# Nanobody substitutions against a nuclear transport factor 2 family protein

Our target was a bacterial nuclear transport factor 2 family protein.

Target sequence: MNRDTWVRDLFRCVDAKDSDGWLEFLAPDACFRFGNGAVFEGKSAIREAVTGFFASISSLRHELAETWNHPGSVICRGEVTYTRLDGSTLTIPFVNVLKLDGSLIGDYLIYADTSELYSPSTG

Starting nanobody, numbered sequentially along its chain: QVQLQESGGGLVQAGGSLRLSCAVSGILLSPYFMYWYRQAPGKQRELVAIIFPSGTTTYADSAKGRFTISRDNTKNTVYLQMDNLKPEDTAVYYCNAATLVRNYWGQGTQVTVSS

Predicted starting complex, target first:
Amino acid sequence: MNRDTWVRDLFRCVDAKDSDGWLEFLAPDACFRFGNGAVFEGKSAIREAVTGFFASISSLRHELAETWNHPGSVICRGEVTYTRLDGSTLTIPFVNVLKLDGSLIGDYLIYADTSELYSPSTG
Amino acid sequence: QVQLQESGGGLVQAGGSLRLSCAVSGILLSPYFMYWYRQAPGKQRELVAIIFPSGTTTYADSAKGRFTISRDNTKNTVYLQMDNLKPEDTAVYYCNAATLVRNYWGQGTQVTVSS
Repeated sequence: MNRDTWVRDLFRCVDAKDSDGWLEFLAPDACFRFGNGAVFEGKSAIREAVTGFFASISSLRHELAETWNHPGSVICRGEVTYTRLDGSTLTIPFVNVLKLDGSLIGDYLIYADTSELYSPSTG
Repeated sequence: QVQLQESGGGLVQAGGSLRLSCAVSGILLSPYFMYWYRQAPGKQRELVAIIFPSGTTTYADSAKGRFTISRDNTKNTVYLQMDNLKPEDTAVYYCNAATLVRNYWGQGTQVTVSS
């Protein structure tokens, strides 16, 4: 399988807010964590967390810069632009570490500083 | 500022009951996963119960059948009803609120169960 195509398909789902399509990349018992946030375990918890996040923003778009492929893991980095519900934007760097369980993602780790995403004064 | 303030802890005899409360300010509770954790002296913090934004609940094995997590979104408060308490339930209990990208902790409330 071409991992560059696989990563692009993954982020196409994310950028379309396609939770169902995105969840097909994850193992049934996958763990998800954003930075120093809580661990969400299993597709039911991950779905609720992700759909809540998608509802809190107007849109998002990832621009991939680099992808590193290793046996059992994929690491990718780039920039993500969030459009807030008021139409303002925030562009920040991100890194994803995707640990595989067979062909599916077992650990989905996101590193990005979203501290300014919900600030009312940054408009 | 977001604040989570636990209350309702105290000393109780084994077999008794307590109801912990976690009052939340600065955010609306409804889109959050809400957790109760506990930490006994010299032990690692452990999960007790989760209530999902949807209202789905899950419990650690040590809490099943004895503890009930609930929420009241109109009061912006989460509860932990603890029944049939045992000395091994003695711990500081912490409230935790999380979304995908937000994670807030309370300061904890002491529960002491005497034999």

Every structure here was predicted, and every binding outcome was computed from those structures rather than measured.

## The CDR loops against the target's aromatic residues and helix

The first mutant changed the binder's CDR3 by V101P and N103S. Val101 had rested against target Phe34, Phe53 and Tyr118, and Asn103 against target Gly37. What followed for predicted binding was a large impairment relative to the starting design, our reference. The mutant had no reliable placement on the target. Proline may have distorted the loop, though the two substitutions were not separated.

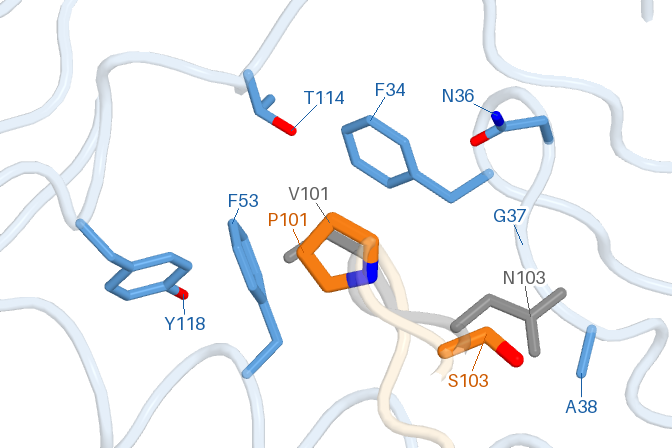
V101P and N103S near target Phe34, Gly37, Phe53 and Tyr118, with old side chains gray, new ones orange and target residues blue. Each close-up shows one of several predicted models, with close polar atoms joined by dashes; the text goes by what most predictions agree on, which may be fewer bonds.

Next came S54H with L100E. In CDR2, Ser54 had hydrogen-bonded to target Glu48, while Leu100 in CDR3 had nestled among target Phe32, Phe34, Ala49, Val50 and Phe53. The pair greatly weakened predicted binding, and no convincing complex emerged. Burying a charge among those nonpolar residues was probably costly, although histidine may have contributed.

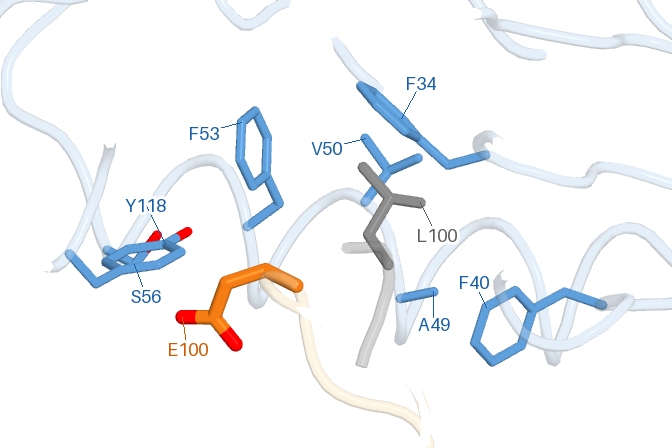
L100E laid onto the reference pose, near target Phe34, Ala49, Val50 and Phe53.

F33Y added a hydroxyl to a CDR1 ring that had lain against target Phe40, Ala45, Glu48 and Ala49. For this binder, it severely hindered predicted binding and left the pose uncertain. This niche between a target loop and helix may have had little tolerance for extra bulk or polarity.

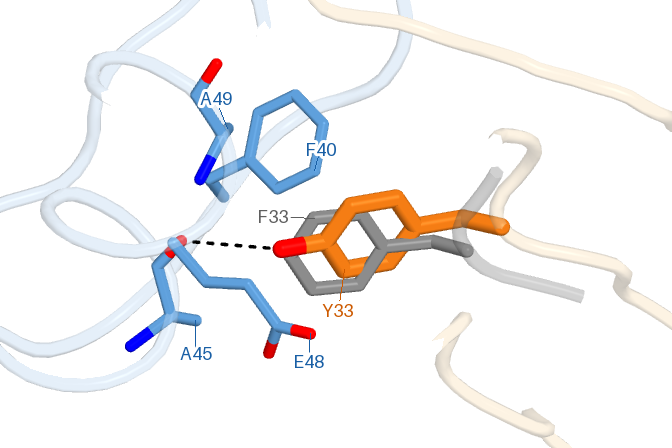
F33Y beside target Phe40, Ala45, Glu48 and Ala49.

The binder was then changed by P53T and S54L in CDR2, where Pro53 had grazed target Glu48 and Ser54 had hydrogen-bonded to it. The predicted result was a major impairment, with no dependable pose. Losing proline's backbone restraint was one possible cause, but this pair could not settle that.

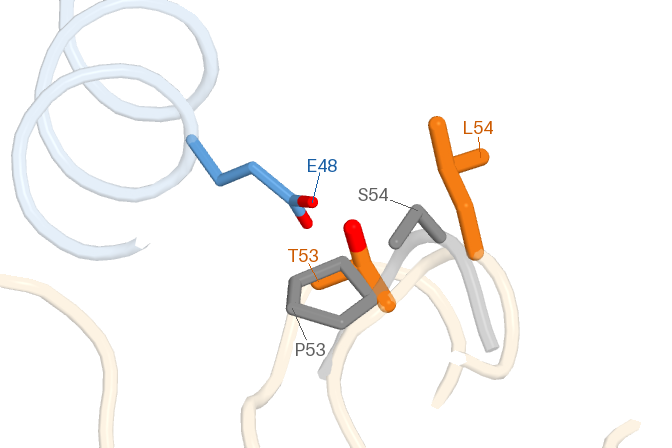
P53T and S54L laid onto the reference pose, beside target Glu48.

P53Q replaced only that proline, with its faint contact to target Glu48. It sharply weakened predicted binding, and the complex became uncertain. So small a contact hardly explained the loss, suggesting that proline mattered for the shape of CDR2.

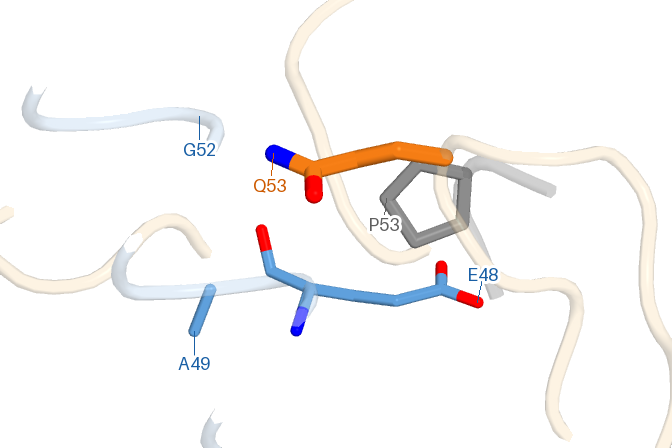
P53Q near target Glu48, Ala49 and Gly52.

One position earlier, F52I replaced a CDR2 ring that had covered Ser44, Ala45 and Glu48 on the target helix. For this binder, the substitution hindered predicted binding. Isoleucine kept only the Glu48 contact, probably because its shorter, branched side chain could not span that helical turn.

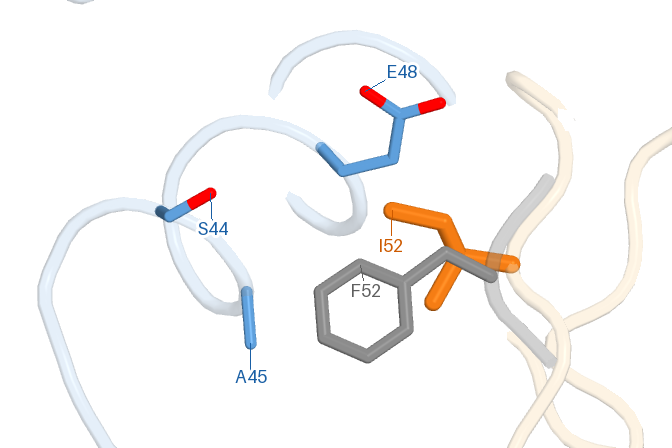
F52I beside target Ser44, Ala45 and Glu48.

Back in CDR1, F33H changed the ring lodged against target Phe40, Ala45, Glu48 and Ala49. What followed was a steep fall in predicted binding, without a trustworthy pose. Histidine is aromatic but smaller and more polar, so a ring alone was apparently insufficient.

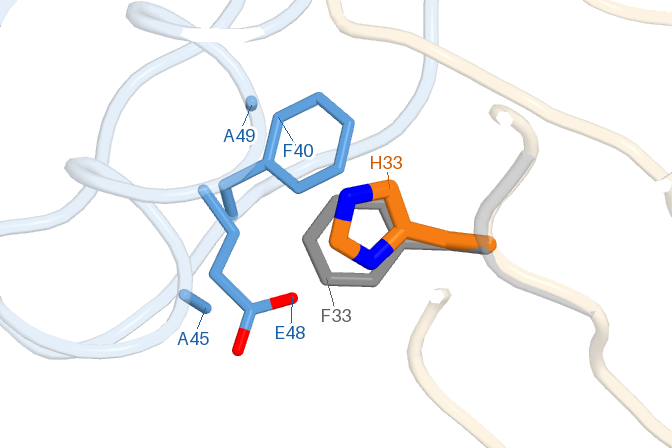
F33H laid onto the reference pose, near target Phe40, Ala45, Glu48 and Ala49.

F52L put another aliphatic residue where the binder's phenylalanine had spanned target Ser44, Ala45 and Glu48. It weakened predicted binding. Like isoleucine, leucine reached only Glu48, suggesting that this surface called for breadth as well as hydrophobicity.

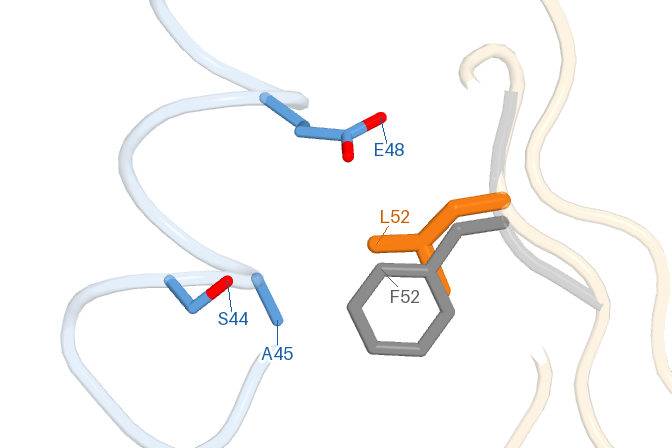
F52L beside target Ser44, Ala45 and Glu48.

F52Y and V101E altered both that helix-facing ring and the valine touching target Phe34, Phe53 and Tyr118. For this binder, they strongly hindered predicted binding, and no clear arrangement emerged. A carboxylate among three aromatic rings seemed unfavorable, though the new tyrosine hydroxyl could also have interfered.

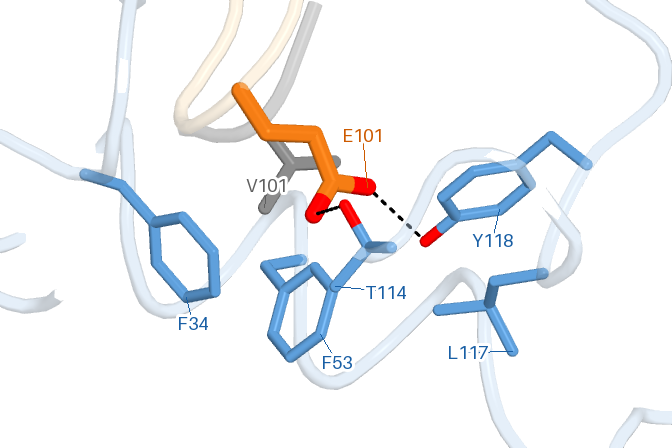
V101E near target Phe34, Phe53 and Tyr118.

The binder was next changed by F52W, enlarging the ring over target Ser44, Ala45 and Glu48. What followed for predicted binding was enhancement, and this mutant became the reference. Tryptophan kept all three contacts, while binder Leu100 lost its contact with target Phe34. With no new partners to explain the gain, the broader ring may simply have covered the same surface more fully.

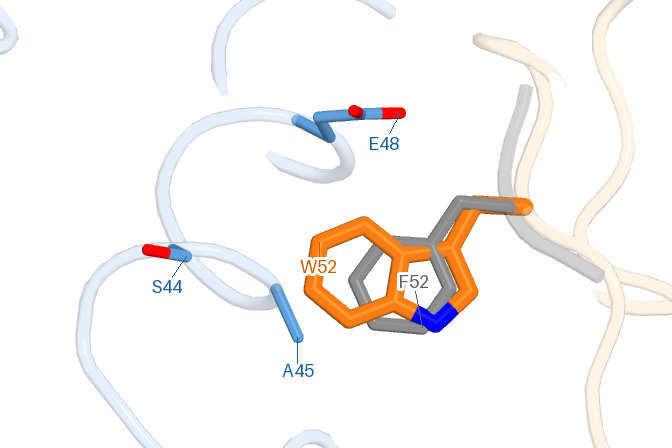
F52W beside target Ser44, Ala45 and Glu48.

## Around target Glu48, Tyr118 and the Phe40 loop

With Trp52 carried forward, the next mutant added S54Y and R102D. Ser54 had hydrogen-bonded to target Glu48, and Arg102 in CDR3 had leaned on target Tyr118. The pair greatly weakened predicted binding, leaving the placement unresolved. Aspartate reversed the charge and lacked arginine's reach, and tyrosine may have fitted poorly; either could have been responsible.

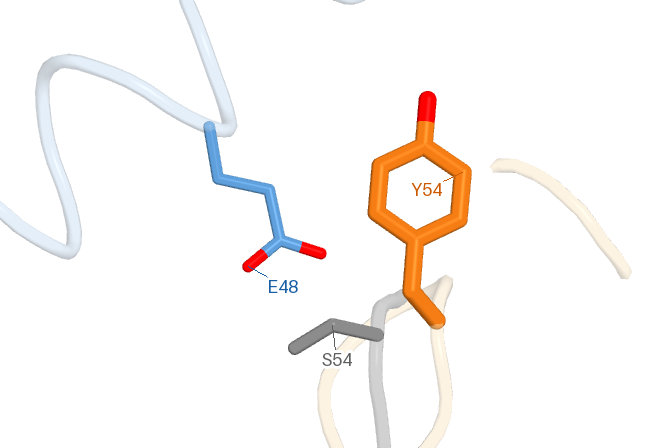
S54Y beside target Glu48.

F33M and Y35M came together in CDR1. Phe33 had occupied its niche between target Phe40 and the helix, and Tyr35 had touched target Ala38. For this binder, the combination severely hindered predicted binding, with no reliable complex. Two flexible chains probably substituted poorly for two flat rings.

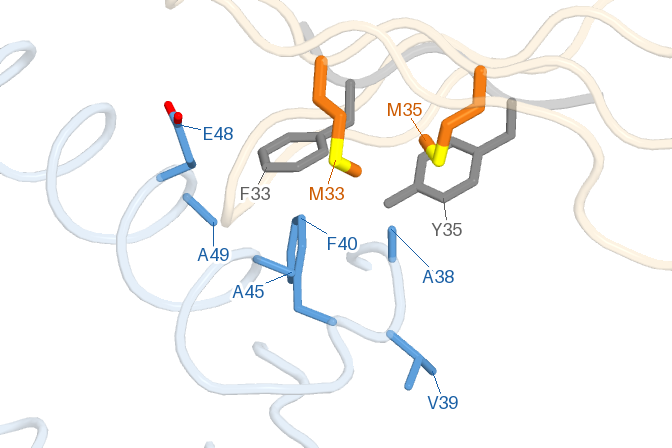
F33M and Y35M near target Ala38, Phe40, Ala45, Glu48 and Ala49.

Then the binder was changed by F33M alone, removing the ring against target Phe40, Ala45, Glu48 and Ala49. A large predicted impairment followed, and the pose was again uncertain. Taken with tyrosine and histidine, methionine suggested that this site needed both phenylalanine's shape and its nonpolar character.

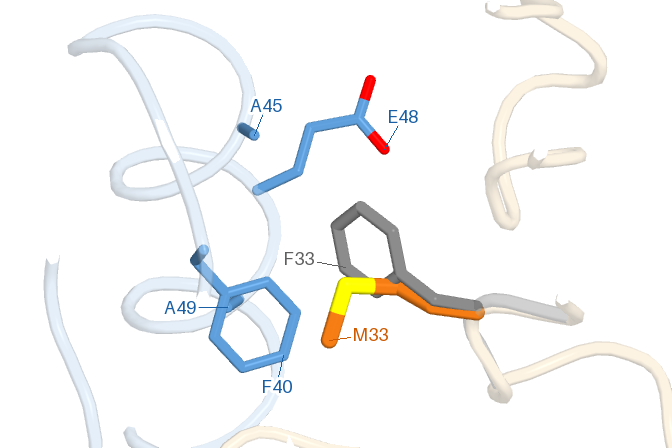
F33M laid onto the reference pose, near target Phe40, Ala45, Glu48 and Ala49.

S54L returned, now with T58I, also in CDR2. Ser54 had hydrogen-bonded to target Glu48, whereas Thr58 had no consistent partner. The pair improved predicted binding, and both entered the reference. Leu54 gave up the side-chain hydrogen bond but kept the backbone one and packed against Glu48, as binder Pro53 now did too. Ile58 made no lasting contact.

Packing along glutamate's methylene groups may have outweighed the lost bond, although neither substitution was tested alone. The result also made P53T the likelier problem in the earlier pairing with S54L.

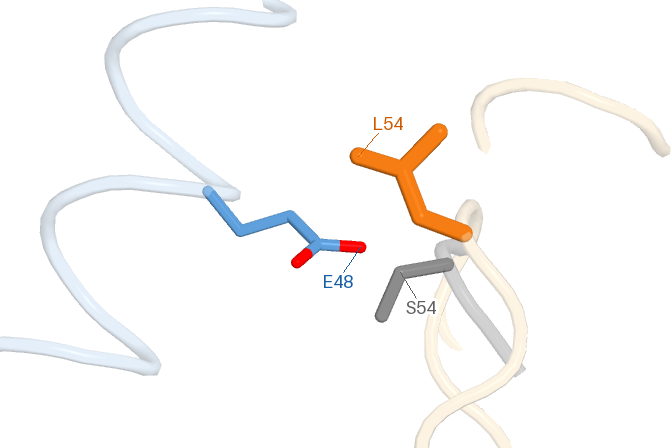
S54L beside target Glu48.

Y35L replaced a CDR1 ring that, in this reference, only brushed target Ala38 and Phe40. For this binder, it strongly hindered predicted binding. Leucine held no stable contact with the target. Those light contacts did not explain so large a loss; perhaps tyrosine had supported neighboring binder residues.

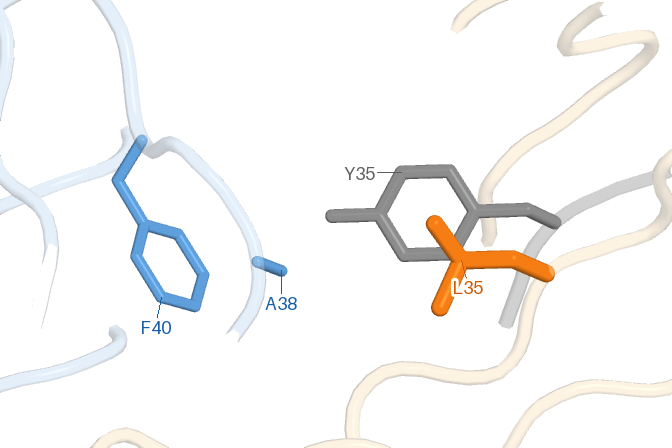
Y35L near target Ala38 and Phe40.

## The rim of the interface in CDR1 and CDR3

The binder's CDR3 was changed by T99V and N103F. Thr99 had skimmed target Phe40, and Asn103 the target loop at Asn36, Gly37 and Ala38. What followed for predicted binding was severe impairment, with no credible pose. Phenylalanine may have crowded that loop, though valine's share remained unknown.

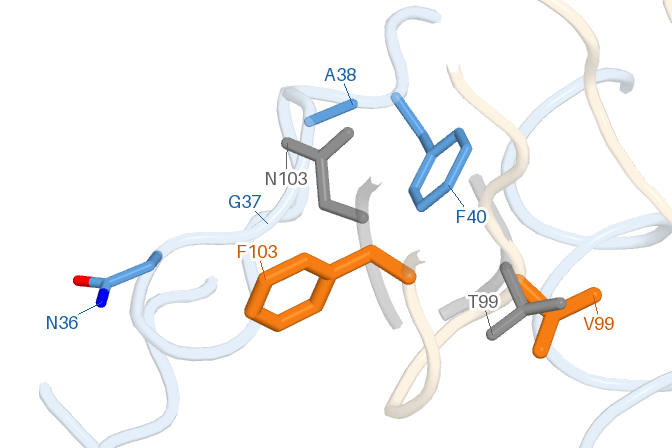
T99V and N103F near target Asn36, Gly37, Ala38 and Phe40.

Y35V and N103H altered two binder residues lightly touching that same target loop, Tyr35 at Ala38 and Phe40, and Asn103 at Asn36 through Ala38. They sharply weakened predicted binding, and the complex was poorly defined. Losing the tyrosine ring might have sufficed, as with Y35L, so histidine's role stayed open.

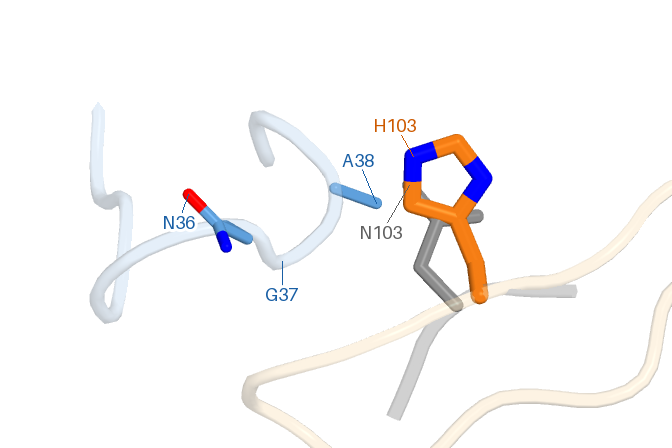
N103H near target Asn36, Gly37 and Ala38.

L28I moved a side-chain branch at a CDR1 position with no persistent target contact. For this binder, it was predicted to be roughly neutral, and the reference kept Leu28. Isoleucine found no partner either, as seemed reasonable for a conservative substitution outside the contact surface.

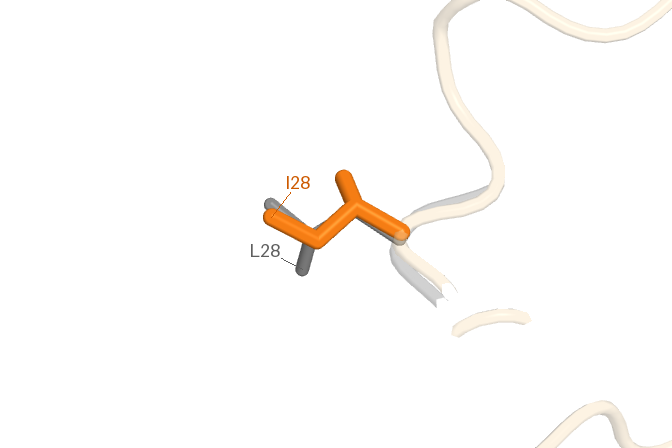
L28I, with no target residue close enough to be drawn.

The binder was changed by Y32F in CDR1 and T99A in CDR3. Tyr32 had lacked a regular target contact, and Thr99 had just reached target Phe40. What followed for predicted binding was enhancement, and both substitutions were kept. Binder Phe32 still had no steady partner, and Ala99 still grazed Phe40, so contacts did not explain the gain. Removing hydroxyls or trimming bulk may have helped the loops settle, but neither substitution could be credited alone.

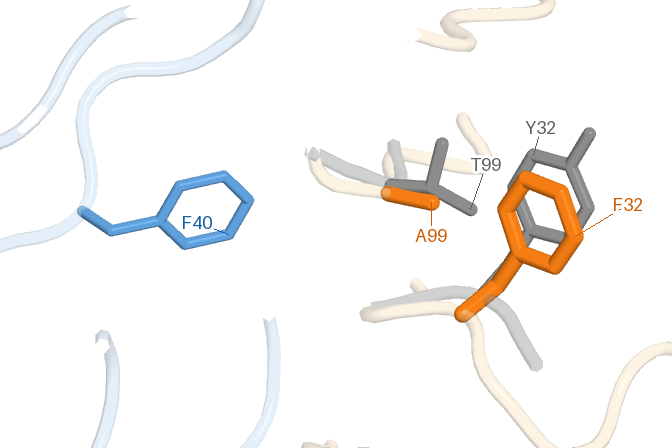
Y32F and T99A, shown with target Phe40.

## The interface as a whole

That mutant was the best overall. It carried Y32F, F52W, S54L, T58I and T99A, had a confidently modelled interface, and was predicted to bind far better than the starting nanobody.

Final sequence: QVQLQESGGGLVQAGGSLRLSCAVSGILLSPFFMYWYRQAPGKQRELVAIIWPLGTTIYADSAKGRFTISRDNTKNTVYLQMDNLKPEDTAVYYCNAAALVRNYWGQGTQVTVSS

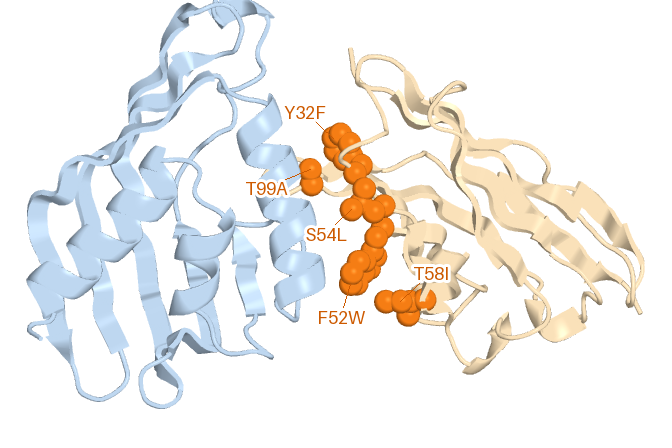
The final complex, with the target pale blue, the binder pale orange and side chains that differ from the start as orange spheres.

So what did this target want? Along its helix, the predictions favored broad, nonpolar packing from the binder: phenylalanine at 33, tryptophan at 52 and proline at 53. Leucine suited position 54, with the backbone hydrogen bond to target Glu48 intact, at least alongside Ile58. In CDR3, they favored hydrophobic Leu100 and Val101 against the target's aromatic cluster, and long Arg102 against target Tyr118. At the rim, they favored keeping binder Tyr35 and adopting Phe32 with Ala99.

The predictions argued against replacing binder Phe33 even conservatively, putting aliphatic residues at 52, or discarding Pro53 or Tyr35 because their contacts looked slight. Acidic residues at 100 through 102, proline at 101 and replacements for Asn103 also looked worth avoiding, though that evidence came only from paired substitutions.